The target is HicA, the toxin of a toxin-antitoxin system from Gammaproteobacteria. Its site is a mostly helical surface that mixes hydrophobic, polar and charged side chains.

Target sequence: MTKIIYTNVITAFKGAGTSMRCQEAKALLRKLDFELKDGRRGGHKVYTHPHIASFTSGSLNCDHGRNPEIKKPYIKKIIKVLEKYENELVKYLEKRNE

Starting nanobody: DVQLVESGGGLVQPGGSLRLSCAASGFTSRILFMGWFRQAPGKEREFIGSILVSNGATFYAVSEKGRFTISRDNSKNTLYLQMNSLRPEDTAVYYCAADRLDDARGFLDYWGQGTLVTVSS

In silico complex, binder last:
Amino acid sequence: MTKIIYTNVITAFKGAGTSMRCQEAKALLRKLDFELKDGRRGGHKVYTHPHIASFTSGSLNCDHGRNPEIKKPYIKKIIKVLEKYENELVKYLEKRNE
Amino acid sequence: DVQLVESGGGLVQPGGSLRLSCAASGFTSRILFMGWFRQAPGKEREFIGSILVSNGATFYAVSEKGRFTISRDNSKNTLYLQMNSLRPEDTAVYYCAADRLDDARGFLDYWGQGTLVTVSS
């Protein structure tokens, strides 16, 4: 189950075209227990993981509009983070479910 | 809350095909993923596959690749499972599942009541 959760989340990011709804990106990251908080600018968000010590943080920017989106460069950065920390995330999720 | 009702189960011969449906109701605009699980008698629940509702991206468990197809009709909030080349080991109760955008934990935590598929010669 836990690798399935990771794989569904990364597949969803990989399946996004040029953009993704910000609320969707937040929900996907939260399935893996990332935490998101607002940065200094209104659309800027910082994501951290309280249980992956080797990961410091990542960032994304939600545009300002009725339905805020993140653009492809941020989607690519999220995918790289998920790929880099795949083993740690899967092991963390396994312990969470014990 | 989201409510899920499966249908389309029944008795089918080996080699046959069957399409299961799952009607979603309630707060369906908040659904993030939908998916299918099955549970054979005396066995653990098994993930079949899932779909991201916003863009239709699908993921299948490796064992089910090629025989089963997941699709969704957005206008009816209905998830489908097309099963081909059925075998006796596919006999199980099939469950539709979903999760929502606002659930912090859990994956596919909302479940239907299930529909029985029996594959027998």

Numbering is sequential along each chain and follows no antibody scheme. Every structure and effect on binding here is a computer prediction, and none is measured. Each candidate is made from the best design so far, called the parent.

What happens when we change phenylalanine 107 to serine in the binder's CDR3? Predicted binding is reduced. The ring rests against target Ile5 and Asn8, whereas serine only grazes Ile5. A small polar side chain probably leaves too much of this helix uncovered.

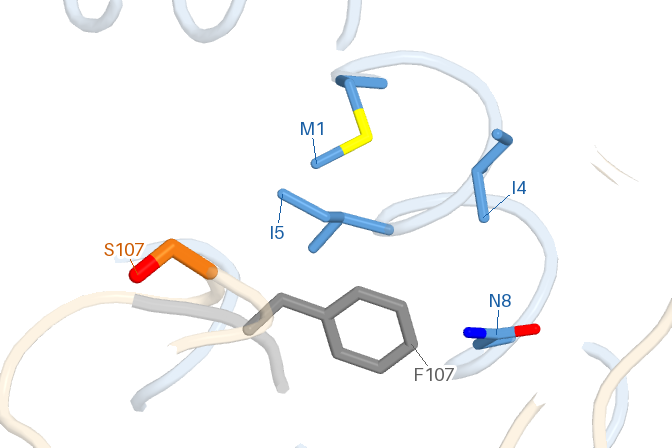
Phenylalanine 107 to serine near target Ile4, Ile5 and Asn8, with the old side chain gray, the new one orange and target residues blue. Each close-up shows one of several predicted models, with close polar atoms joined by dashes; the text goes by what most predictions agree on, which may be fewer bonds.

How about phenylalanine 33 to threonine, alanine 104 to glutamate and arginine 105 to glutamate? The predicted loss is large, and the binder cannot be placed reliably. In the parent, CDR1's Phe33 covers target Asn8, Ala12 and Leu28. Losing that cover is a plausible cause, although the two new negative charges may also matter.

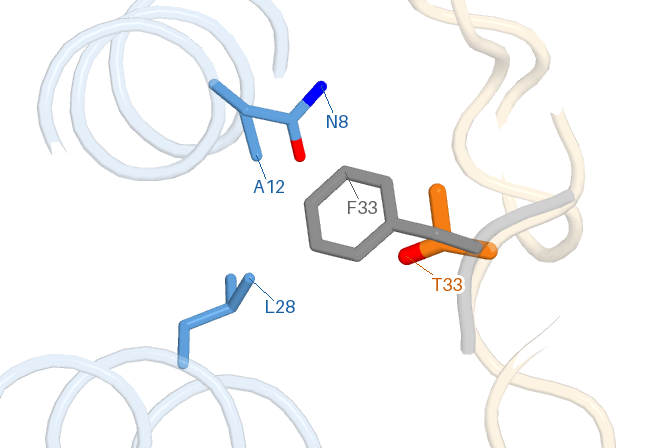
Phenylalanine 33 to threonine, with target Asn8, Ala12 and Leu28.

What follows from changing the binder's arginine 30 to tyrosine and arginine 100 to serine? Predicted binding is essentially unchanged, so the parent stays. The arginines only brush target Gln23 and Lys31, respectively, which suggests there is little to lose. Tyr30 skims target Arg21, and Ser100 has no lasting contact.

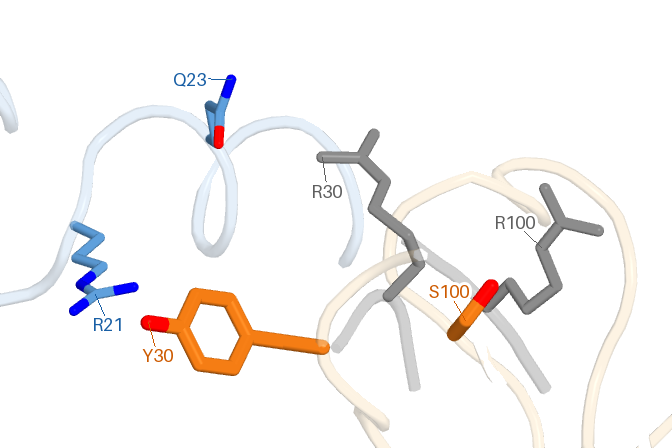
Arginine 30 to tyrosine and arginine 100 to serine, with target Arg21 and Gln23.

What would you expect from serine 54 to lysine in CDR2? It gives a predicted loss. A hydrogen bond to target Glu24 becomes a salt bridge, so the contacts alone do not explain the result. Perhaps ordering and desolvating the long lysine costs more than the charge pair returns.

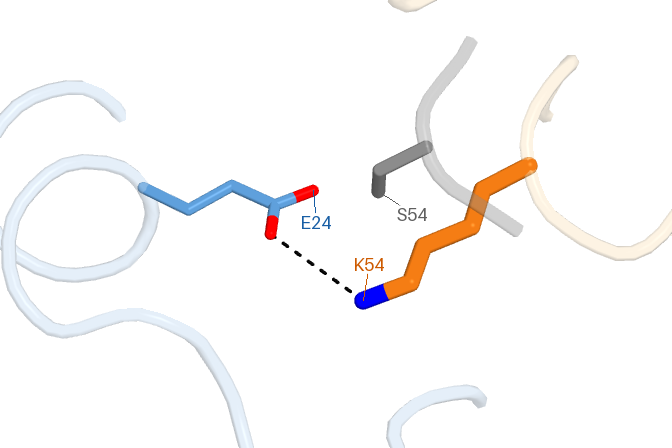
Serine 54 to lysine, with target Glu24.

And isoleucine 31 to leucine in CDR1? Predicted binding is improved, and this candidate becomes the parent. Neither side chain touches the target consistently, so the contacts offer no explanation, though an effect on loop shape is possible.

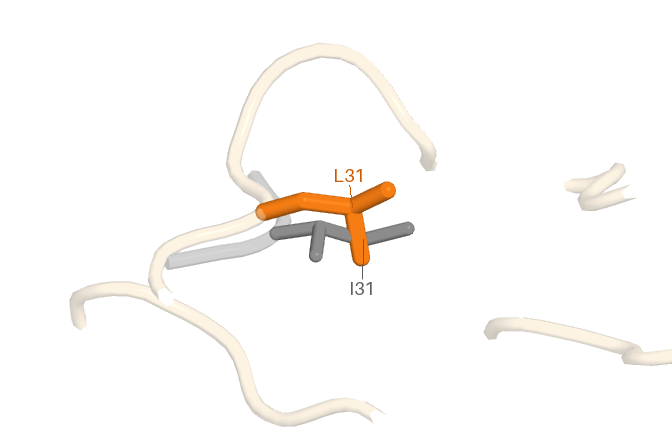
Isoleucine 31 to leucine, with no target residue near enough to draw.

How does CDR2 take leucine 52 to phenylalanine together with threonine 58 to histidine? There is a predicted gain, and both substitutions are carried forward. Phe52 keeps the contacts with target Ala12 and Glu24 and also reaches Leu28, which binder Leu32 releases. Position 58 still only grazes target Thr11. Nearby, binder Asn55 adds a hydrogen bond to the target's Ala12 backbone, and binder Ala57 settles against Thr11. The larger ring may fill the space better, but this pair cannot tell us which substitution matters.

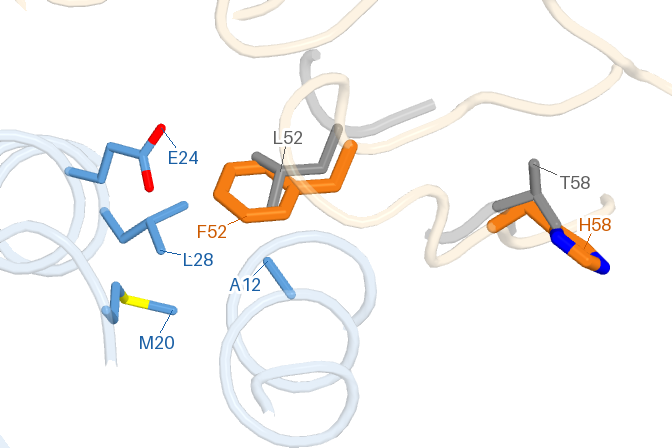
Leucine 52 to phenylalanine and threonine 58 to histidine, with target Ala12, Met20, Glu24 and Leu28.

What does leucine 101 to isoleucine do in CDR3? It leaves predicted binding about level and is not kept. Both isomers lie against target Gln23 and Glu24, apparently doing the same job.

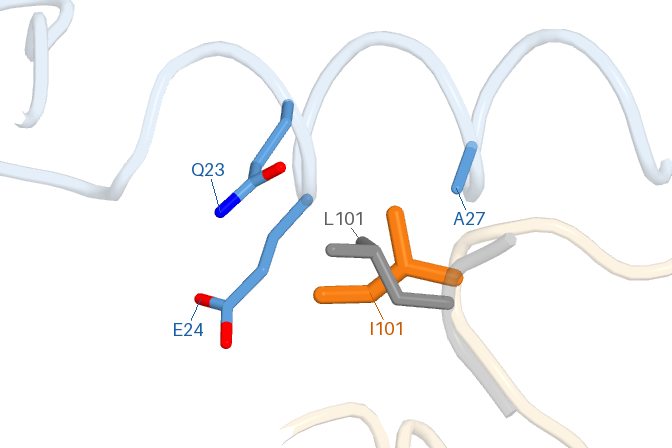
Leucine 101 to isoleucine, with target Gln23, Glu24 and Ala27.

What if we combine serine 50 to glycine with arginine 105 to tyrosine? Predicted binding is sharply reduced, with no dependable model of the complex. In the parent, CDR2's Ser50 hydrogen-bonds to target Asn8, and CDR3's Arg105 forms a salt bridge with target Asp33. The groups making both links are removed, so either substitution could be responsible.

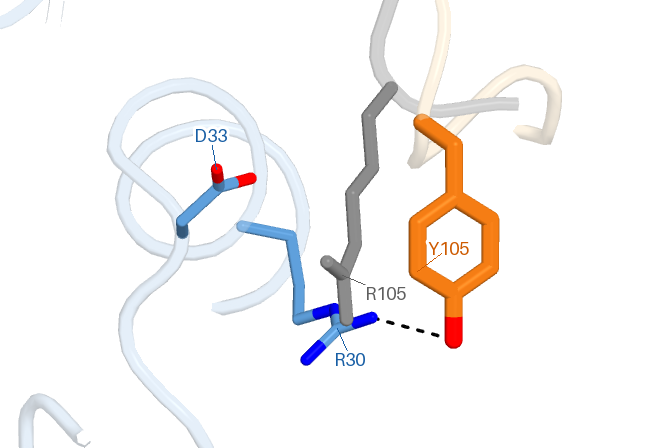
Arginine 105 to tyrosine, with target Arg30 and Asp33.

And if arginine 105 to tyrosine comes with phenylalanine 107 to leucine? Predicted binding hardly moves, and the parent stands. Tyr105 gives up the bridge to target Asp33, while Leu107 still covers target Ile5 and Asn8 and trades Lys31 for Ile4. Hydrophobic bulk seems sufficient at 107. Since tyrosine is tolerated here, suspicion for the previous loss falls on removing Ser50.

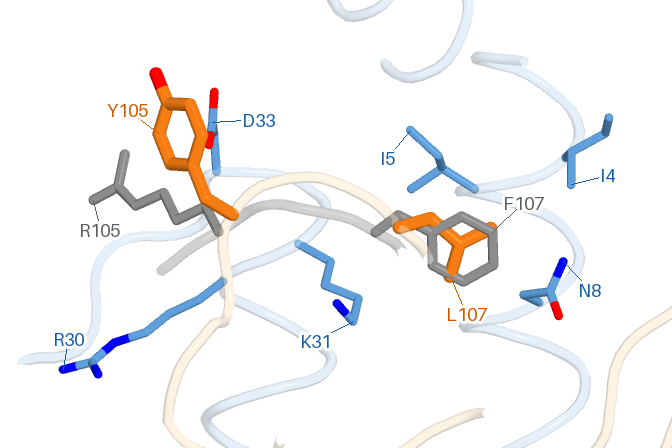
Phenylalanine 107 to leucine and arginine 105 to tyrosine, with target Ile4, Ile5, Asn8, Lys31 and Asp33.

Where do leucine 32 to arginine, phenylalanine 52 to lysine and aspartate 99 to tryptophan take us? To a large predicted loss, with the binder's placement uncertain. The parent's Leu32 leans on target Glu24 and Lys31, its Phe52 covers the Ala12 and Leu28 patch, and its Asp99 pairs with Lys31. Putting charges at packing positions while removing a salt bridge could hurt in several ways.

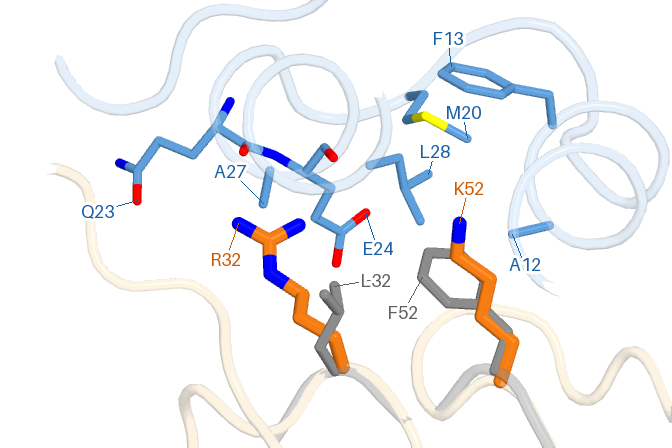
Phenylalanine 52 to lysine and leucine 32 to arginine, laid onto the parent's pose, with target Ala12, Glu24, Ala27 and Leu28.

What about alanine 57 to tryptophan, leucine 101 to asparagine and arginine 105 to glutamine? Predicted binding is greatly reduced. Trp57 extends from target Thr11 to Gly15, but Asn101 loses the packing against target Gln23 and Glu24, and Gln105 offers Asp33 a hydrogen bond in place of a salt bridge. Binder Phe33 and Phe107 also leave target Lys31. Lost packing or crowding by tryptophan may be to blame.

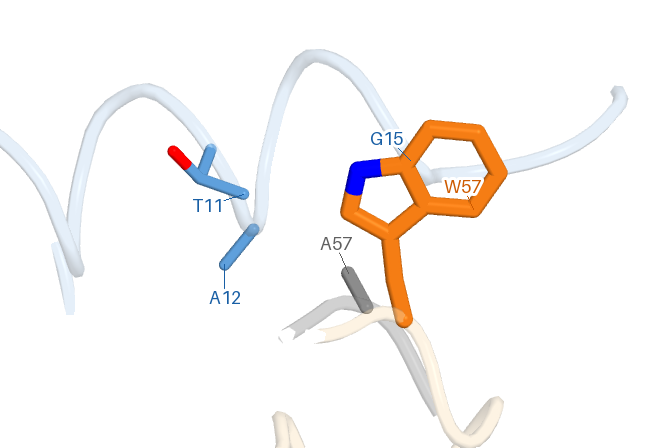
Alanine 57 to tryptophan, with target Thr11, Ala12 and Gly15.

How do histidine 58 to isoleucine, phenylalanine 59 to threonine and aspartate 109 to asparagine fare? They bring a predicted gain, and all three enter the parent. Where Phe59 rests only on target Thr7, Thr59 meets Thr7 and Asn8 and hydrogen-bonds to Thr11. Position 58 stays marginal and 109 has no steady contact. A small hydroxyl side chain suiting this polar patch is the likeliest explanation, though it is not tested alone.

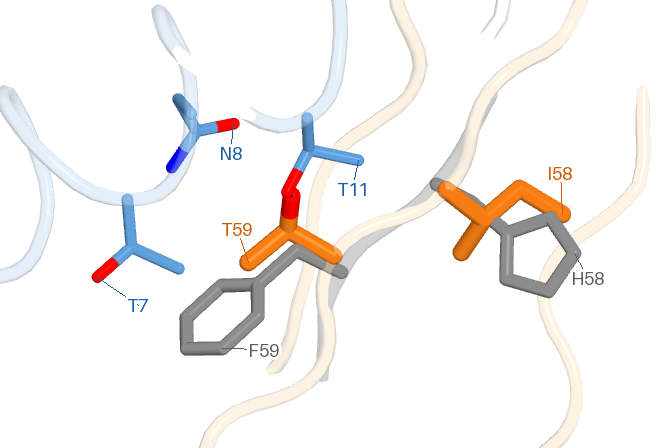
Phenylalanine 59 to threonine and histidine 58 to isoleucine, with target Thr7, Asn8 and Thr11.

What comes of phenylalanine 33 to serine plus phenylalanine 52 to alanine? A large predicted loss. Both rings cover target Ala12 and Leu28, whereas Ser33 has no stable contact and Ala52 scarcely reaches Ala12. New contacts elsewhere apparently cannot make up for a hollowed hydrophobic center.

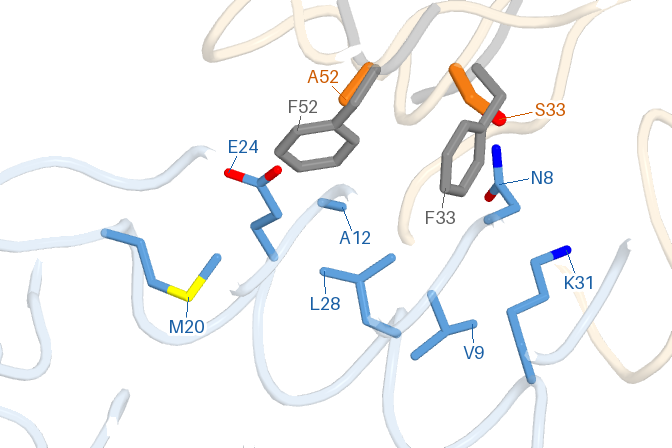
Phenylalanine 33 to serine and phenylalanine 52 to alanine, with target Asn8, Ala12, Glu24, Leu28 and Lys31.

What would you predict for serine 54 to glycine, isoleucine 58 to threonine and alanine 104 to glycine? Predicted binding is about the same, and none is kept. Gly54 loses the hydrogen bond to target Glu24, while Gly104 exchanges packing on target Arg30 for a backbone hydrogen bond to Lys31. Position 58 remains peripheral. The effects may cancel, or each may be small.

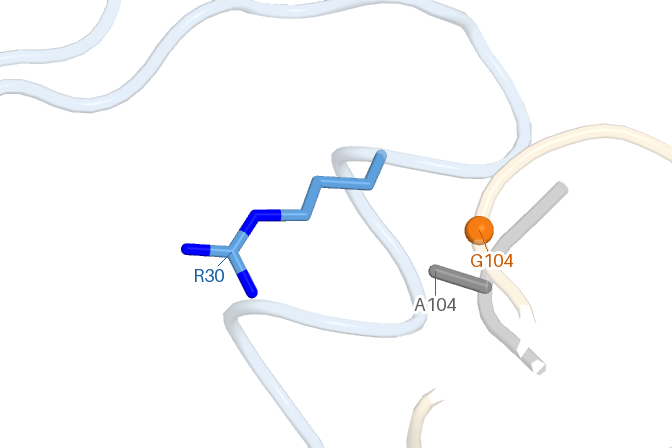
Alanine 104 to glycine, with target Arg30.

How about the binder's arginine 30 to serine, phenylalanine 33 to leucine and aspartate 103 to serine? Predicted binding falls steeply. Positions 30 and 103 have little contact to lose, but Leu33 merely brushes target Asn8, where the ring also covers Ala12, Leu28 and Lys31. This suggests that position 33 needs the ring's size and shape as well as its hydrophobicity.

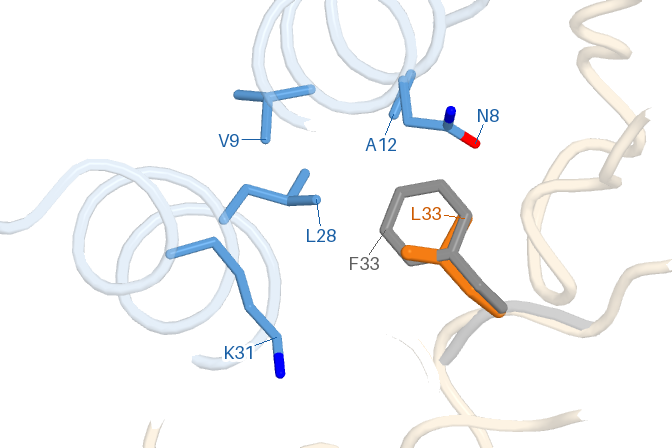
Phenylalanine 33 to leucine, with target Asn8, Ala12, Leu28 and Lys31.

What if serine 54 to glycine and alanine 104 to glycine return with glycine 106 to serine? Predicted binding is improved, making this the parent. The two new glycines behave as before, and Ser106 retains the backbone hydrogen bond to target Lys31. Its neighbors Arg105 and Phe107 add packing on target Asp33 and Ile4, respectively. Serine may steady the loop, although this candidate also differs from the earlier glycine candidate in keeping Ile58.

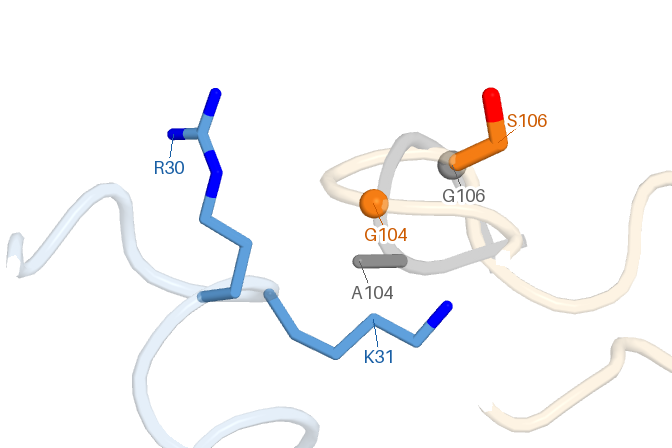
Alanine 104 to glycine and glycine 106 to serine, with target Arg30 and Lys31.

What happens with arginine 105 to tyrosine and phenylalanine 107 to glutamate? The result is a predicted loss. Tyr105 lets go of target Asp33 and Arg96, and Glu107 holds target Ile5 but loses Ile4 and Asn8. Because an earlier parent tolerates Tyr105 alongside Leu107, a charge beside the two isoleucines is the likelier problem.

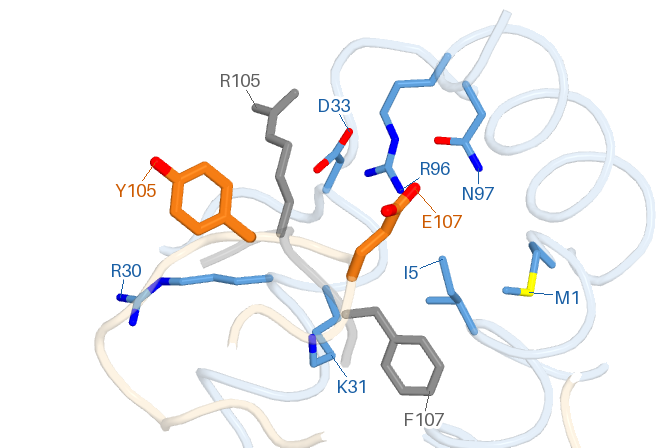
Phenylalanine 107 to glutamate and arginine 105 to tyrosine, with target Ile5, Asp33 and Arg96.

And the binder's arginine 30 to serine, phenylalanine 52 to leucine and glycine 104 to proline? Predicted binding is much reduced. Ser30 removes a like-charge encounter with target Arg21, but Leu52 keeps only target Ala12, losing Glu24 and Leu28. Pro104 rests on target Arg30 and forfeits the backbone hydrogen bond to Lys31. Thinner packing and a constrained loop may both contribute.

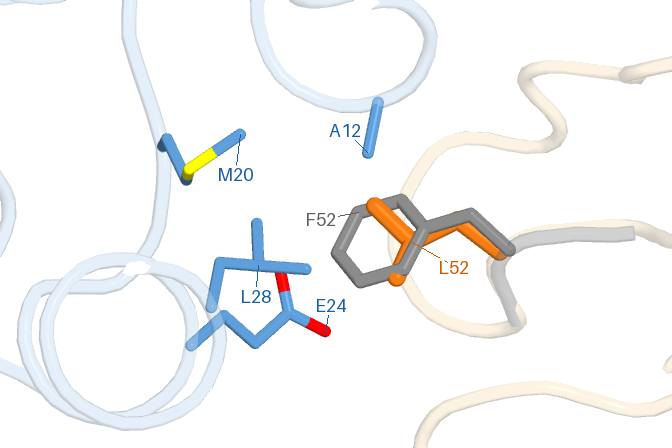
Phenylalanine 52 to leucine, with target Ala12, Met20, Glu24 and Leu28.

The best design overall is therefore the parent carrying Leu31, Phe52, Gly54, Ile58, Thr59, Gly104, Ser106 and Asn109. It shows a large predicted gain over the start, with a confidently modelled interface.

Final sequence: DVQLVESGGGLVQPGGSLRLSCAASGFTSRLLFMGWFRQAPGKEREFIGSIFVGNGAITYAVSEKGRFTISRDNSKNTLYLQMNSLRPEDTAVYYCAADRLDDGRSFLNYWGQGTLVTVSS

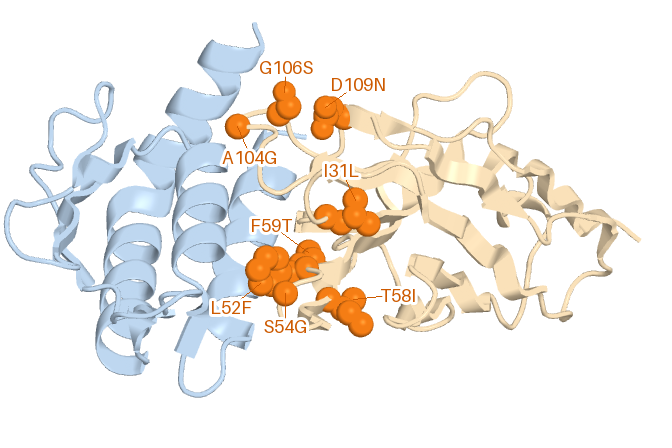
The final complex, with the target pale blue, the binder pale orange and side chains that differ from the start as orange spheres.

So what does this target want? The predictions favor aromatic rings at binder positions 33 and 52, over target Ala12 and Leu28, and a bulky hydrophobe at 107, against target Ile4 and Ile5. Leucine or isoleucine suits 101, while framework Phe37 and Phe47 cover target Met1 and Ile4.

Around that core, they favor small hydrogen-bonding side chains: binder Ser50 to target Asn8, Thr59 to target Thr11, and Asn55 to the target backbone. Target Lys31 is held by binder Asp99 and the backbones of Gly104 and Ser106. The predictions argue against shrinking the central rings, putting serine or glutamate at 107, or placing lysine at 54. Less directly, they also warn against removing Ser50, adding charge to the packed center or putting proline at 104.